Binder design against bacterial peptide deformylase

The target is bacterial peptide deformylase, with this sequence: MKKLRIRYLGDPILRKKARRVERITSSTLQTIEGMWTAMYESKGIGLAAPQVGLSQRVILVDTREPGEKTALINPEIVWVGDELASLSEGCLSIPGVEGEVVRPTHIKVKGLTVEGKQVQLHASGLFARVFQHEIDHLEGVLFIDRVSPEELERLRPALEKFEACMPA

The starting design is a 75-residue minibinder: MREIRLELSPEAAEELHAKLWRYMRERSGERFEAYRSVVFFFRPKSPDRVIMRIEAPDEVYEDILEVVEEFLESQ

All structures and outcomes here are computed predictions, not measurements.

Could F42->S and R53->K boost binding over the starting design, which serves as the parent sequence until a candidate beats it? No, they are predicted to reduce it. In the parent, F42 on the binder's second strand packs against the target's L84 and shares a backbone hydrogen bond with it, while R53 on the third strand forms a salt bridge with the target's E83. Serine gives up the ring and lysine keeps the charge, but the candidate has no reliable pose to show which change matters.

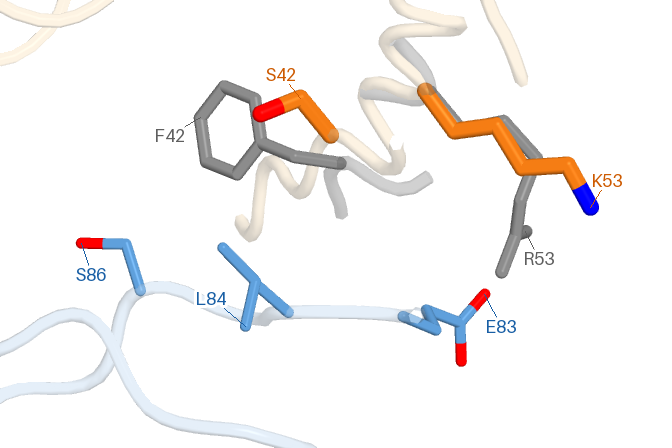
F42->S and R53->K are overlaid on the parent's pose near the target's E83, L84 and S86, with old side chains gray, new ones orange and target residues blue. Dashes in these pictures mark polar contacts in a single prediction; some don't hold up in repeat predictions, and the text doesn't count them.

Could W21->R, V39->F and F42->N cost the binder some of its grip? Yes, the modelled grip loosens. In the parent, W21 on the first helix rests against the target's E100 and E151, while V39 on the second strand only grazes its S86 and L87. Arginine might seem suited to those glutamates, but it arrives with the loss of the F42 ring, and the complex is too uncertain to separate the effects.

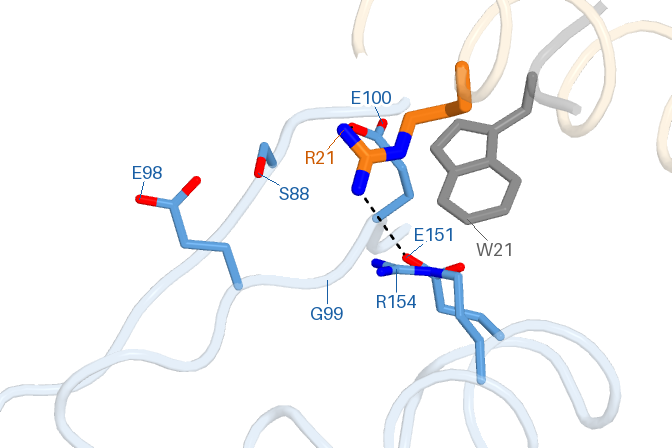
W21->R is shown near the target's E100, E151 and R154.

Which binds more strongly, a candidate with F42->H and R43->K or the parent sequence? The parent is predicted to. Its R43, on the second strand, forms salt bridges with the target's D82 and E83. Lysine keeps the charge without arginine's broad hydrogen-bonding tip, and histidine is more polar than phenylalanine. Either could matter, as no dependable pose emerges.

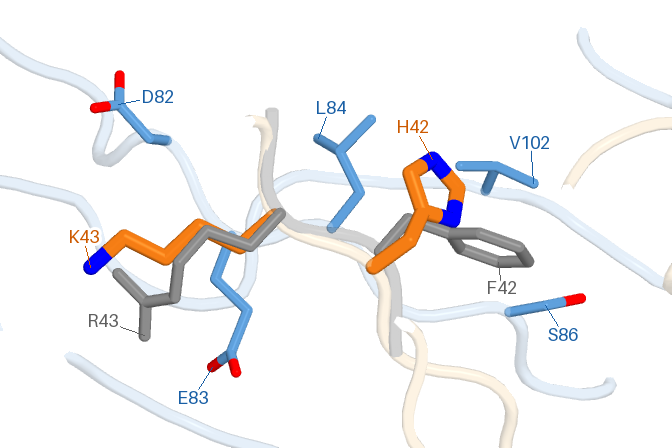
F42->H and R43->K are shown near the target's D82, E83 and L84.

Is the candidate with W21->D and R43->H an improvement? No, it is a predicted step backward. Aspartate would bring negative charge toward the target's E100 and E151, and the mostly neutral histidine would offer little to its D82 and E83. Both explanations are inferences, since the binder's placement is uncertain.

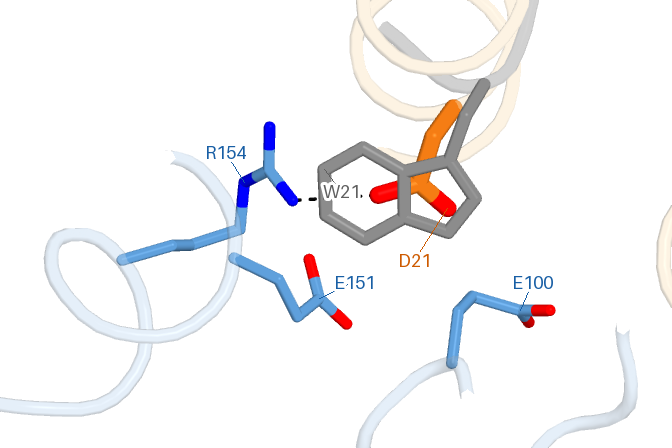
W21->D is shown near the target's E100, E151 and R154.

Is the candidate with F42->L and R43->Y a poorer binder? Yes, it is expected to be poorer. Leucine keeps position 42 hydrophobic but not aromatic, and tyrosine cannot form salt bridges with the target's D82 and E83. Without a trustworthy pose, neither change can be singled out.

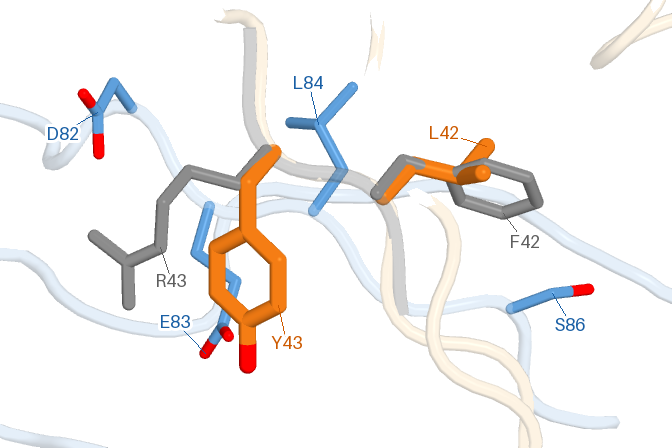
F42->L and R43->Y are overlaid on the parent's pose near the target's D82, E83 and L84.

Could V39->I boost binding? No, predicted binding stays about level. The larger isoleucine packs against the target's L87, which valine only brushes, but this hydrophobic contact apparently adds little. The parent sequence stays.

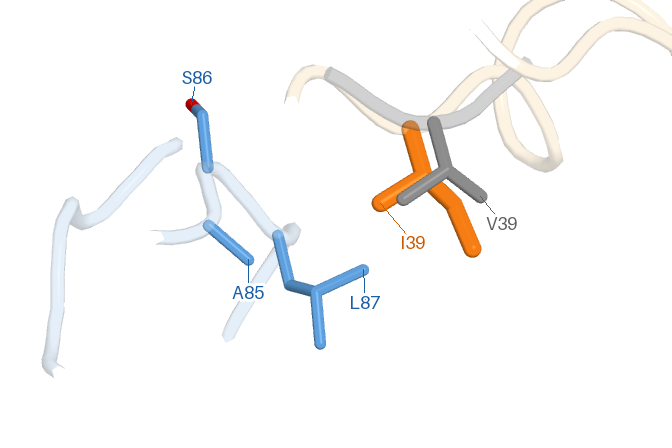
V39->I is shown near the target's A85, S86 and L87.

Could V39->I together with F41->Y cost the binder some grip? No, the modelled grip tightens, and this candidate becomes the parent sequence. I39 again reaches the target's L87, though the binder's H17 stops packing against the target's S86. On the second strand, Y41 lies against the target's E83, A85 and T105, just as F41 does. Since V39->I alone is neutral, the gain seems to come from tyrosine or from the combination. A hydroxyl may suit this partly polar patch, although no new hydrogen bond appears.

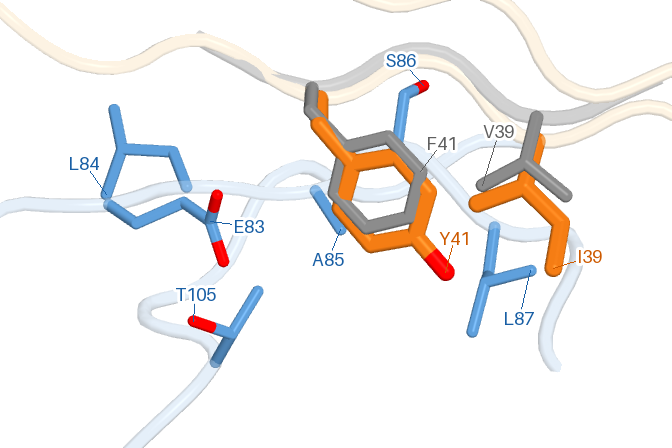
F41->Y and V39->I are shown near the target's E83, A85, L87 and T105.

Which binds more strongly, the W21->L candidate or the parent sequence? The candidate appears far stronger in the prediction and becomes the parent. Tryptophan packs against the target's E100 and E151 and hydrogen-bonds to E151, whereas leucine keeps only the E100 packing. The binder's F42 and P44 also stop packing against the target's L84 and D82, respectively. Lost contacts do not explain a gain, but a smaller, uncharged side chain may let the helix settle more comfortably.

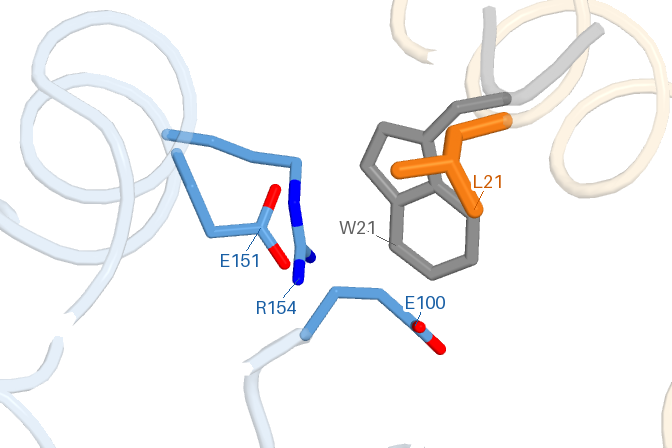
W21->L is shown near the target's E100, E151 and R154.

Is the candidate with F42->N and P44->A an improvement? No, it is a large predicted step backward, with no reliable pose. In this parent, F42 packs against the target's V102, while P44, on the same strand, only skims the target's D82. Putting polar asparagine beside valine is a plausible cause, but losing proline's rigidity could contribute too.

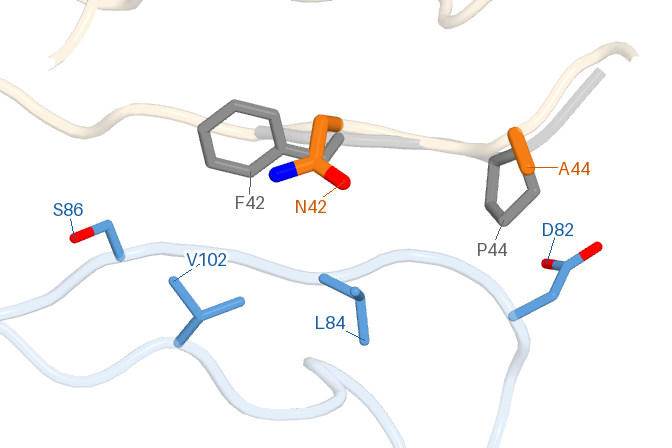
F42->N and P44->A are shown near the target's D82, L84 and V102.

Is the R43->H candidate a poorer binder? Yes, it is predicted to be poorer. The salt bridges to the target's D82 and E83 disappear, and histidine hardly reaches E83. This isolated change suggests that the acidic loop needs a long, positively charged partner.

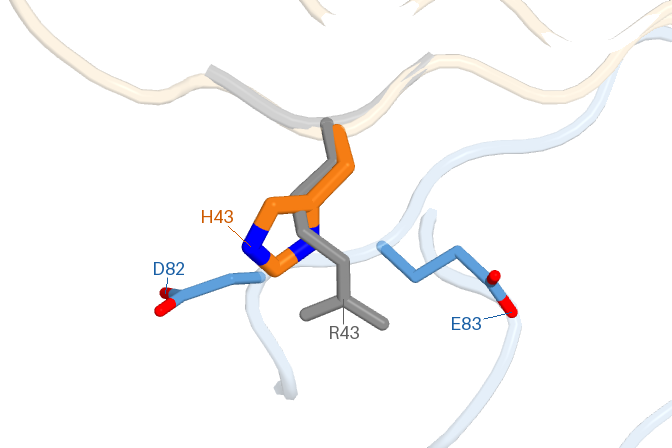
R43->H is shown near the target's D82 and E83.

Could F42->W boost binding? No, it likely reduces binding in the model. Tryptophan keeps the backbone hydrogen bond to the target's L84 and extends the packing from V102 to L84 and S86. The binder's P44 regains its packing on the target's D82, but its F40 stops packing against the target's S86. The larger ring may crowd the paired strands, so touching more of the target need not help.

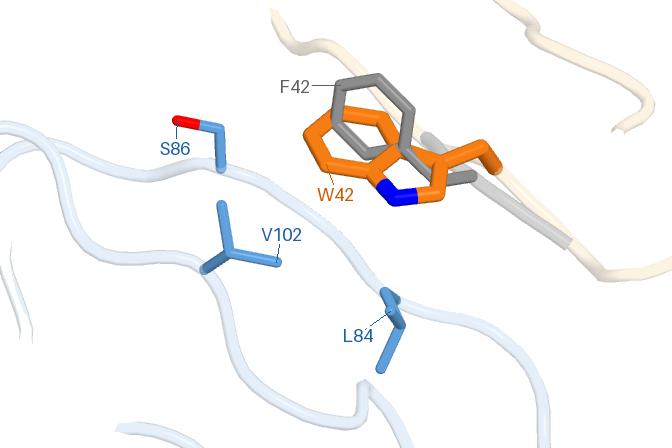
F42->W is shown near the target's L84, S86 and V102.

Could L21->Y, R22->Y and P44->R cost the binder some grip? Yes, the modelled grip loosens greatly. Y21 keeps the packing on the target's E100, adds packing on E151 and hydrogen-bonds to E151 and R154. However, Y22 loses arginine's salt bridge to the target's E150, and R25, on the same binder helix, loses its bridge to E151. R44, like proline, only grazes the target's D82. The lost charge pairs and renewed bulk at position 21 are plausible causes, though neither is isolated.

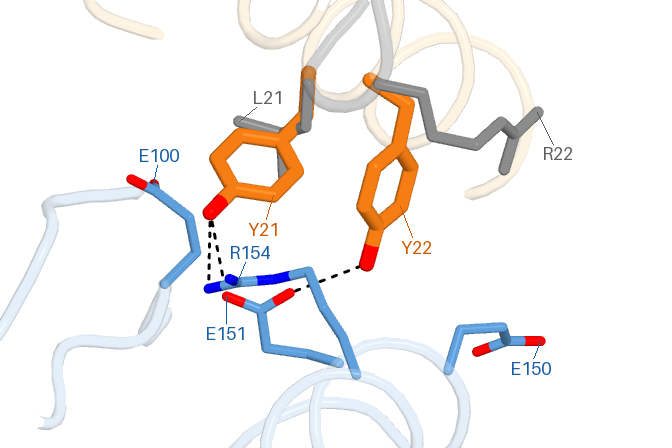
L21->Y and R22->Y are shown near the target's E100, E150, E151 and R154.

Which binds more strongly, a candidate with Y23->W and V68->A or the parent sequence? The candidate is computed to be stronger and becomes the parent. These positions, on the binder's first and third helices, make no lasting target contact before or after. The binder's P44 does come to pack against the target's D82, so the changes may act indirectly by adjusting the fold.

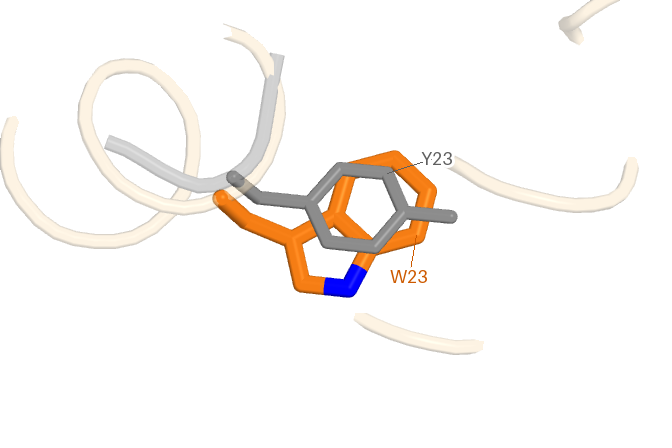
Y23->W is shown with no target residue close enough to draw.

Is the R5->I candidate an improvement? No, it is a predicted step backward. Neither side chain at this position on the binder's first strand holds a target contact, so the contacts offer no explanation. Losing positive charge could be unfavorable when the target site is so acidic.

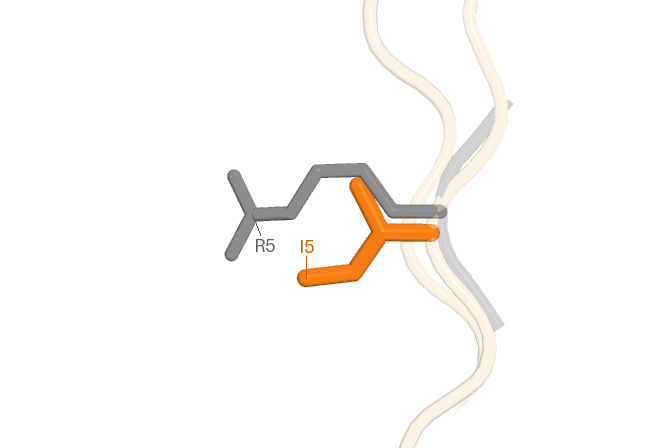
R5->I is shown with no target residue close enough to draw.

Is the candidate with E3->K, E26->R and F32->P a poorer binder? No, it is predicted to be better, and all three changes are kept. They lie on the binder's first strand, first helix and second helix, respectively, and none has a steady target contact before or after. Trading glutamates for basic residues may suit the acidic site, but proline's contribution cannot be separated out.

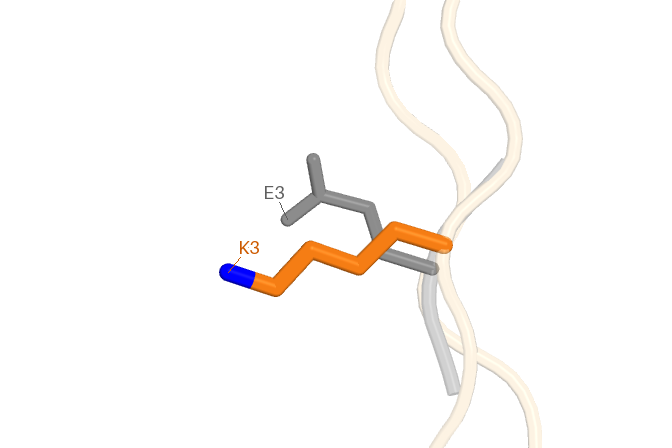
E3->K is shown with no target residue close enough to draw.

This candidate is the best overall, with a confidently modelled interface and far stronger predicted binding than the start. It carries E3->K, W21->L, Y23->W, E26->R, F32->P, V39->I, F41->Y and V68->A.

Its sequence is: MRKIRLELSPEAAEELHAKLLRWMRRRSGERPEAYRSVIFYFRPKSPDRVIMRIEAPDEVYEDILEVAEEFLESQ

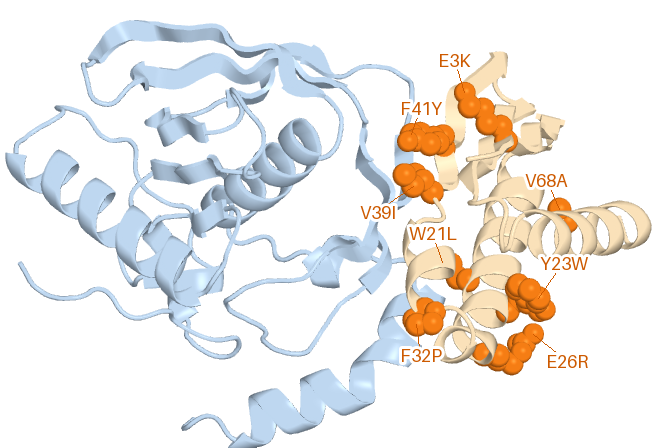
The final complex shows the target in pale blue and the binder in pale orange, with side chains that differ from the start as orange spheres.

For this target, the predictions favor a binder strand that pairs with the target's, through backbone hydrogen bonds from F40 to the target's S86 and from F42 to its L84. They favor tyrosine at binder position 41, against the target's E83, A85 and T105, and phenylalanine at 42, against its L84 and V102. Every candidate replacing F42 fares worse, though only tryptophan is tried alone. Arginine at 43 suits the target's D82 and E83, with the binder's R53 also engaging E83.

On the binder's first helix, the predictions favor a modest hydrophobic side chain, leucine, at 21 against the target's E100. The best design also keeps H17 hydrogen-bonded to the target's S86, and R22 and R25 paired with its E150 and E151, though none of these is tested alone. More tentatively, extra positive charge away from the interface may help. The predictions argue against bulky rings at 21, enlarging or shrinking the side chain at 42, and giving up the arginines that face the target's acidic residues.